# Side-chain replacements in a minibinder against ferrous iron transport protein A

The target was ferrous iron transport protein A from Chlorobiaceae.

Target sequence: MRLSELQVGDKAEVTALKVDAAVRRRIMDMGLIKGTRFKVLRVAPLGDPMEIFFKGLYLTMRKSEADGIMVERKGGVGDGRRLHAGGPRRHAFGRRQ

Starting binder sequence: PKRLRLTIDVEGDRVDLIIRDPDGGPPIVLRNELTAEELEKNERRRREFAKYAAALLSEPGAEIEIELAEDDPLAREIAELVREALRRRQ

Nothing here was measured: all structures and effects on binding are predictions.

## Isoleucine 28 to methionine

Replacing isoleucine 28 with methionine, in the binder's third strand, left computed binding about level with that of the starting design, which remained the reference. Ile28 had rested against target Arg26, whereas Met28 lay against target Leu59. Binder Arg31 also gained a salt bridge to target Glu51. The flexible, nonpolar methionine apparently traded one contact for another, with no net benefit even alongside the added charge pair.

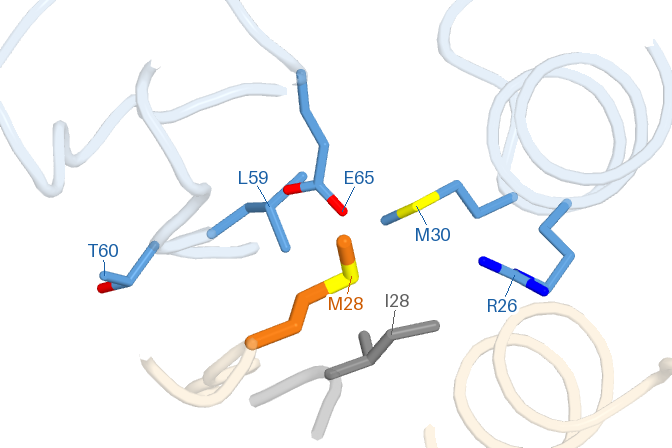
Isoleucine 28 to methionine, with the old side chain in gray, the new one in orange and target Arg26, Met30, Leu59, Thr60 and Glu65 in blue. The close-ups each come from a single predicted structure, whose polar contacts are dashed; the description keeps to bonds found in a majority of the models.

## Asparagine 32 to aspartate and tyrosine 52 to histidine

This mutant combined asparagine 32 to aspartate with tyrosine 52 to histidine, and computed binding went down sharply. In the reference, Asn32 of the third strand only grazed target Gly56, Leu57 and Tyr58, while Tyr52 of the second helix leaned on target Leu57. The mutant could not be placed reliably on the target. A new negative charge on the strand or a smaller, more polar ring beside the leucine could have been responsible, but the two effects were not separated.

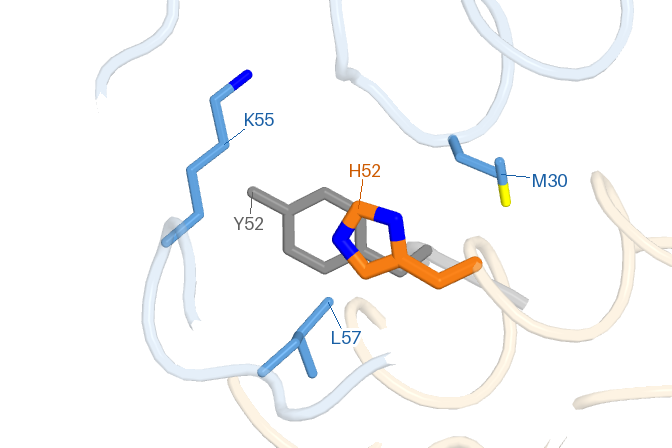
Tyrosine 52 to histidine, with target Met30, Lys55 and Leu57.

## Alanine 55 to valine

Changing alanine 55 to valine in the second helix sent computed binding up by a large margin, and this mutant became the reference. Ala55 had scarcely reached target Asp29. Val55 nestled against Arg26, Asp29 and Met30 on a target helix, and the backbone of binder Ser58 gained a hydrogen bond to target Arg26. The two extra methyl groups probably filled space between the helices, where methionine and the carbon portions of charged side chains can offer a nonpolar surface.

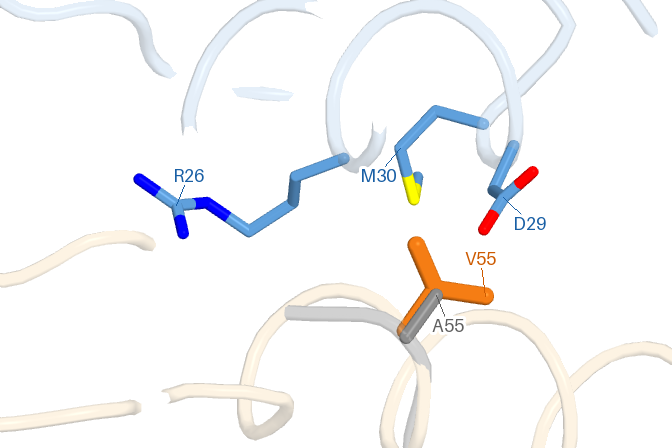
Alanine 55 to valine, with the old binder overlaid on the new pose beside target Arg26, Asp29 and Met30.

## Leucine 56 to tyrosine

When leucine 56 of the second helix was changed to tyrosine, computed binding went down, so leucine was retained. Leu56 sat against target Met30 and Leu59. Tyr56 kept both contacts and also reached target Arg26, but the hydrogen bond between that arginine and the backbone of binder Ser58 disappeared. The bulky ring, with its polar hydroxyl, may have suited this nonpolar patch less well despite touching more residues.

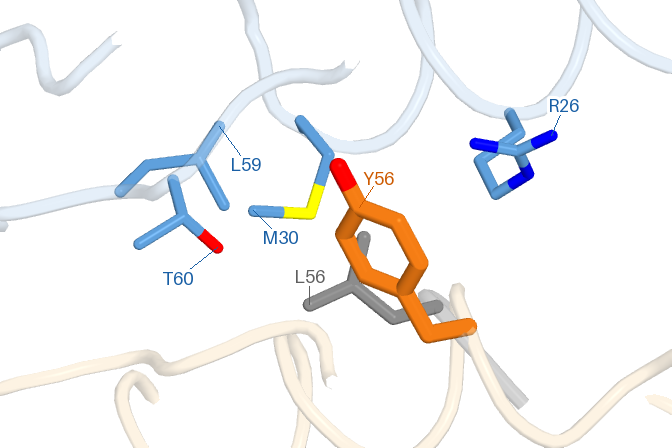
Leucine 56 to tyrosine, with target Arg26, Met30, Leu59 and Thr60.

## Glycine 24 to aspartate and arginine 31 to valine

Glycine 24 to aspartate and arginine 31 to valine together brought computed binding far down, and neither was kept. Gly24, in a binder loop, had made only glancing contact with target Arg62. Arg31, in the third strand, had lain against target Tyr58 and shared a backbone hydrogen bond with it. No dependable complex was predicted for the mutant. Valine can make the same backbone bond but lacks arginine's reach along an aromatic ring, while replacing glycine can strain a loop, so either change might explain the loss.

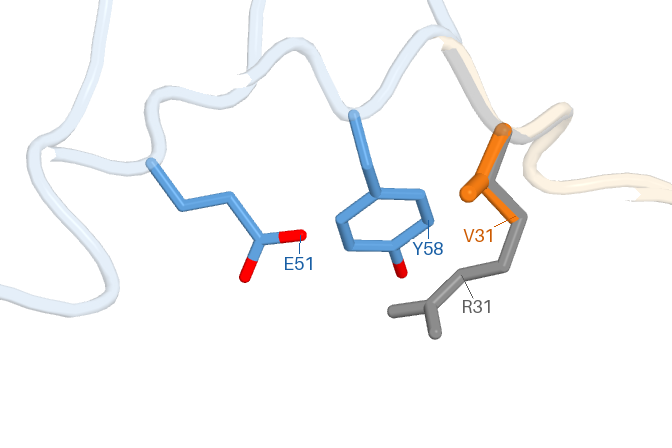
Arginine 31 to valine, overlaid on the reference pose beside target Glu51 and Tyr58.

## Aspartate 23 to glutamate and aspartate 72 to serine

With aspartate 23 changed to glutamate and aspartate 72 to serine, computed binding held roughly steady, and the reference stayed in place. Neither of these binder loop positions touched the target consistently, before or after. Elsewhere, binder Ile28 lost a contact with target Arg62, and binder Ser58 lost its hydrogen bond to target Arg26. That bond thus seemed dispensable, making it unlikely to be the whole explanation for the Val55 and Tyr56 results.

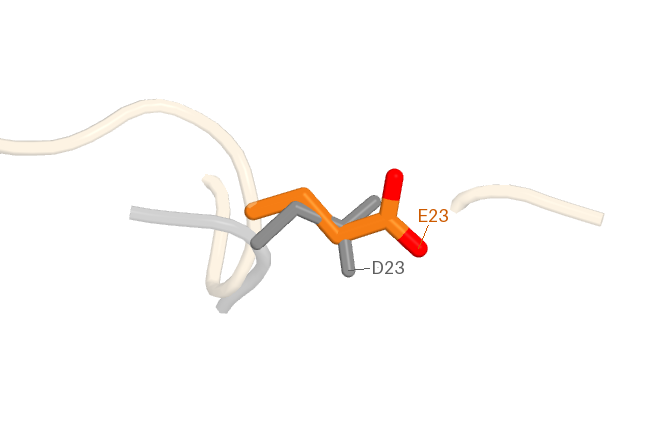
Aspartate 23 to glutamate, with no target residue near enough to be drawn.

## Glutamate 33 to threonine

The replacement of glutamate 33 by threonine, in the loop after the third strand, drove computed binding steeply down and was discarded. Glu33 contacted target Phe53 and Gly56 and formed a backbone hydrogen bond with the latter. Thr33 preserved all of this and added target Tyr58, while binder Arg31 gained a salt bridge to target Glu51. The contacts did not explain the decline.

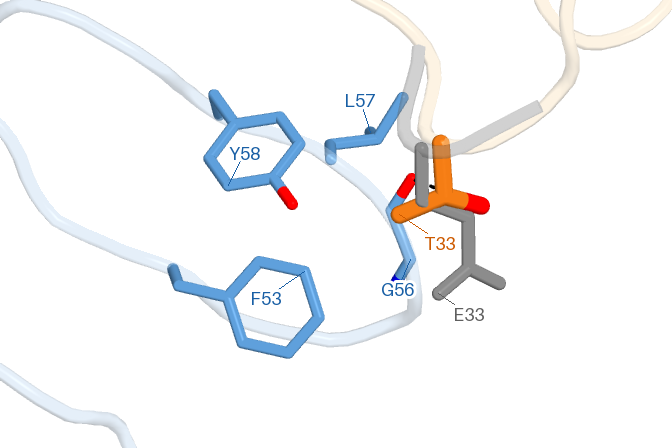
Glutamate 33 to threonine, with target Phe53, Gly56, Leu57 and Tyr58.

## Tyrosine 52 to lysine

After tyrosine 52 of the second helix was changed to lysine, computed binding went up, and Lys52 joined Val55 in the reference. Tyr52 had lain against target Met30 and Leu57 and formed a hydrogen bond with target Lys55. Lys52 gave up that bond, kept both nonpolar contacts and made hydrogen bonds to the backbone of target Asp29 and Met30. Lysine plausibly served two purposes: its carbon chain covered the hydrophobic surface, and its charged tip met carbonyl oxygens exposed at the end of the target helix.

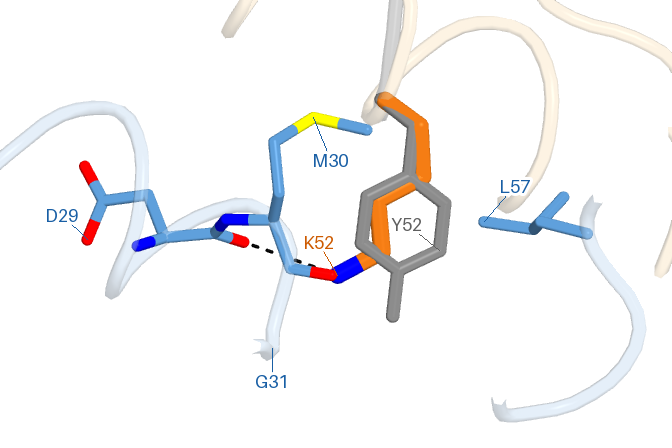
Tyrosine 52 to lysine, with the old binder overlaid on the new pose beside target Asp29, Met30, Gly31 and Leu57.

## Valine 10 to aspartate

Valine 10 to aspartate, in the first strand, produced a large drop in computed binding and was not kept. Val10 had no consistent contact with the target, yet the mutant yielded no reliable bound arrangement. Lost side-chain contacts with the target could not account for this. Aspartate is a poor strand former and is costly to bury, so it may have disturbed the binder's own fold.

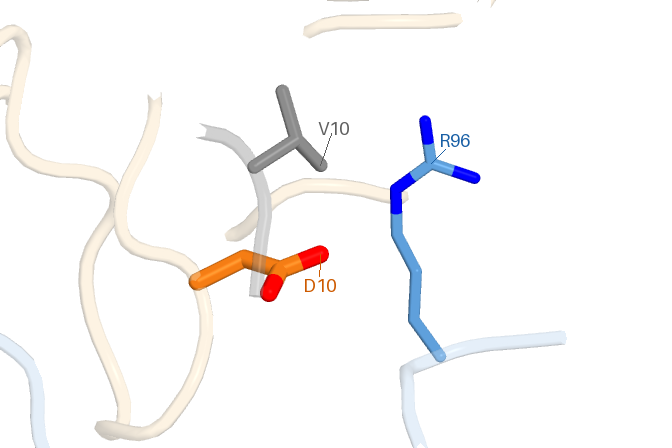
Valine 10 to aspartate, overlaid on the reference pose with target Arg96.

## Isoleucine 28 to threonine and lysine 51 to tyrosine

In the mutant carrying isoleucine 28 to threonine and lysine 51 to tyrosine, computed binding went up, and both replacements entered the reference. On the third strand, Ile28 had brushed target Leu59, Thr60 and Arg62, whereas Thr28 brushed only the first two. On the second helix, Lys51 had lacked a regular target partner, and Tyr51 just reached target Asp29. Such faint contacts offered no clear explanation, and neither replacement could be credited alone.

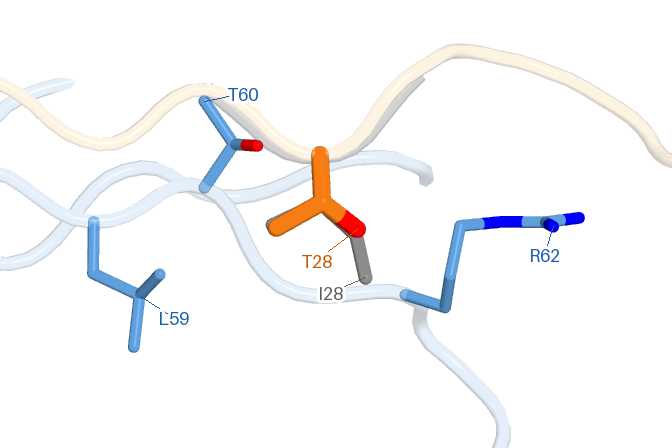
Isoleucine 28 to threonine, with target Leu59, Thr60 and Arg62.

## Valine 55 to lysine

Changing valine 55 to lysine took computed binding a long way down, and valine stayed. Val55 had fitted between the binder's second helix and target Arg26, Asp29 and Met30, but the mutant's position on the target was uncertain. A long, charged side chain was probably hard to accommodate in a space suited to compact valine, even with an aspartate nearby as a possible partner.

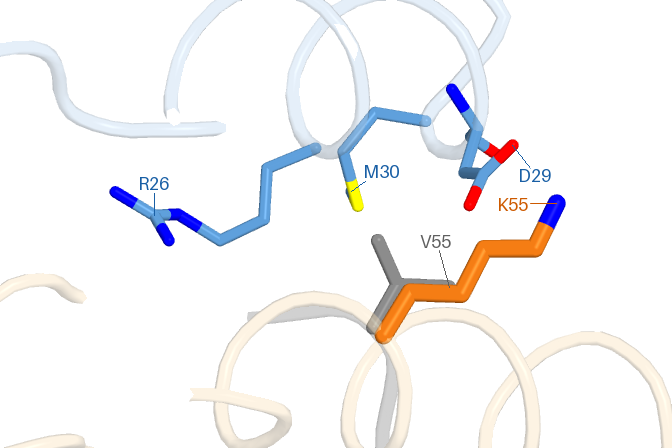
Valine 55 to lysine, overlaid on the reference pose beside target Arg26, Asp29 and Met30.

## Leucine 30 to valine

Shortening the binder's leucine 30 to valine lowered computed binding, leaving the reference unchanged. From the third strand, Leu30 spanned target Leu57 and Leu59, while Val30 reached only Leu57. Although valine generally suits strands, leucine's additional length appeared necessary to cover both hydrophobic partners.

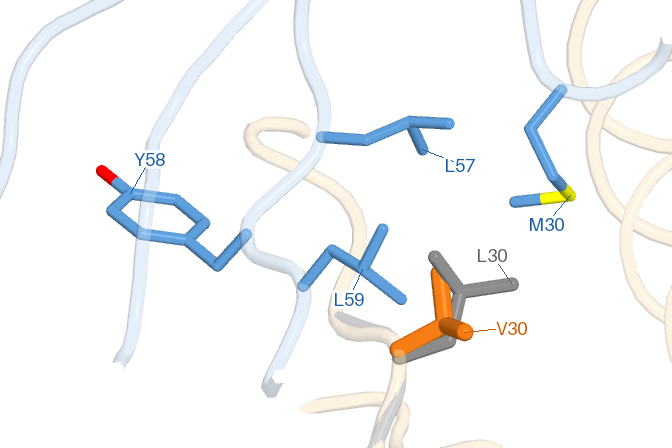
Leucine 30 to valine, with target Met30, Leu57, Tyr58 and Leu59.

## Arginine 31 to methionine and valine 55 to asparagine

Arginine 31 to methionine was paired with valine 55 to asparagine, and computed binding fell greatly. The mutant gave no trustworthy complex and was set aside. In the reference, strand residue Arg31 engaged target Tyr58, and helix residue Val55 engaged target Arg26, Asp29 and Met30. A polar amide at position 55 may have fitted poorly, in line with the lysine result, but the change from arginine to an uncharged side chain could also have contributed.

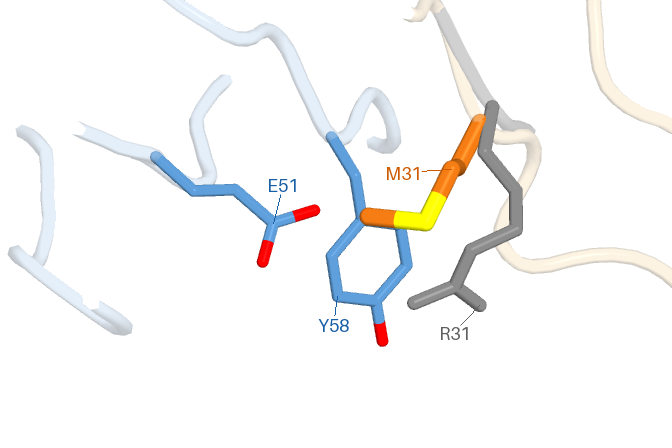
Arginine 31 to methionine, overlaid on the reference pose beside target Glu51 and Tyr58.

## Threonine 28 to serine

With threonine 28 changed to serine, computed binding went down, so threonine was kept. Thr28 lightly touched target Leu59 and Thr60, and Ser28 retained only the marginal contact with Thr60. Since both residues carry a hydroxyl, the missing methyl group was the likely cause, through either a little lost packing or a weaker preference for strand geometry.

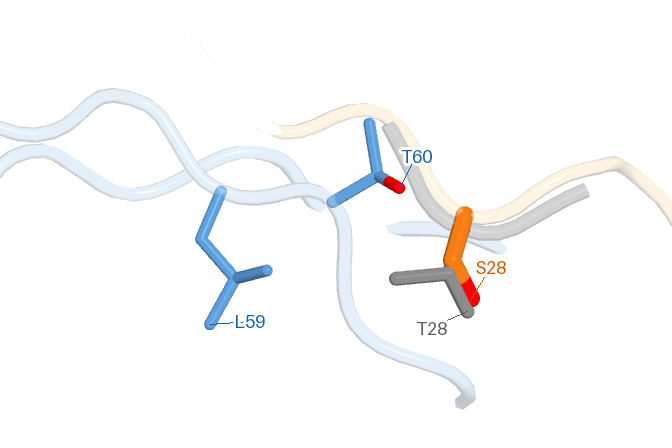
Threonine 28 to serine, with target Leu59 and Thr60.

## Threonine 28 to methionine and leucine 30 to tryptophan

Two replacements in the third strand, threonine 28 to methionine and leucine 30 to tryptophan, sent computed binding sharply down and were not carried forward. Thr28 had skimmed target Leu59 and Thr60, and Leu30 had covered target Leu57 and Leu59. The mutant could not be positioned with any certainty. Methionine 28 had been tolerated in the starting design, which cast suspicion on the bulk of tryptophan, although the background differed and tryptophan was not tested alone.

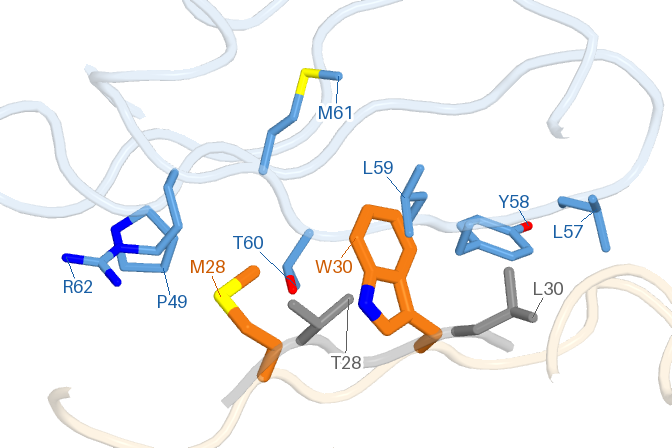
Leucine 30 to tryptophan and threonine 28 to methionine, overlaid on the reference pose beside target Pro49 and Leu57 through Arg62.

## Glycine 25 to serine

Glycine 25 to serine made little difference to computed binding and was not adopted. In this binder loop, glycine and serine alike made only slight contact with target Arg62, suggesting a peripheral position with room for a small side chain.

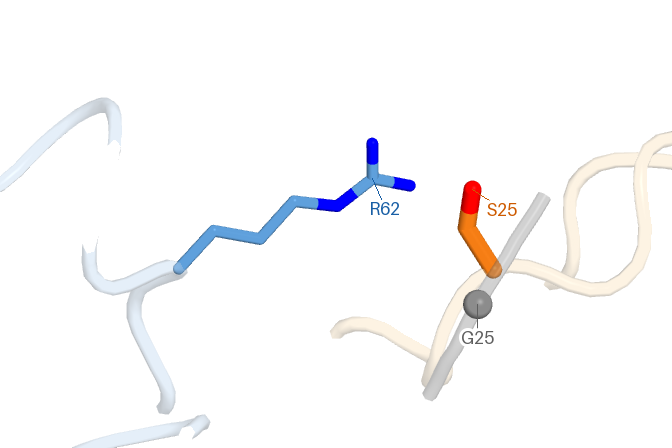
Glycine 25 to serine, with target Arg62.

## The resulting design and what the predictions favor

The best design carried isoleucine 28 to threonine, lysine 51 to tyrosine, tyrosine 52 to lysine and alanine 55 to valine. Its computed binding was far above that of the starting design, and its interface was predicted with confidence.

Final binder sequence: PKRLRLTIDVEGDRVDLIIRDPDGGPPTVLRNELTAEELEKNERRRREFAYKAAVLLSEPGAEIEIELAEDDPLAREIAELVREALRRRQ

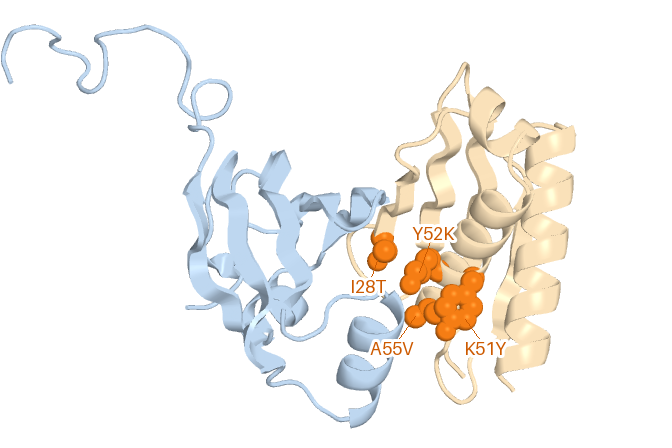
The whole final complex, with the target in pale blue, the binder in pale orange and the side chains that differ from the start as orange spheres.

In this model, the binder's third strand paired with a target strand. Backbone hydrogen bonds joined binder Val29, Arg31 and loop residue Glu33 to target Thr60, Tyr58 and Gly56, respectively. Binder Leu30, Phe49, Lys52, Val55 and Leu56 together covered the hydrophobic patch formed by target Met30, Leu57 and Leu59. Around it, binder Pro26 rested on target Pro49 and Arg62, the backbone of binder Ser58 bonded to target Arg26, and binder Glu59 and Arg89 formed salt bridges with target Arg26 and Asp29, respectively.

The predictions favor a binder that keeps this strand pairing and covers the patch with closely sized nonpolar side chains: leucine at 30 and 56, and compact valine at 55. At binder position 52 they favor lysine, which can both pack and donate hydrogen bonds to the target backbone. They also favor retaining the binder's Glu33, its Thr28 and Tyr51 as a pair and, less certainly, its Arg31, which was only replaced alongside other residues. They disfavor lysine at 55, tyrosine at 56, valine and possibly tryptophan at 30, serine at 28 and threonine at 33, as well as aspartate at 10, where the binder's own fold may be at stake.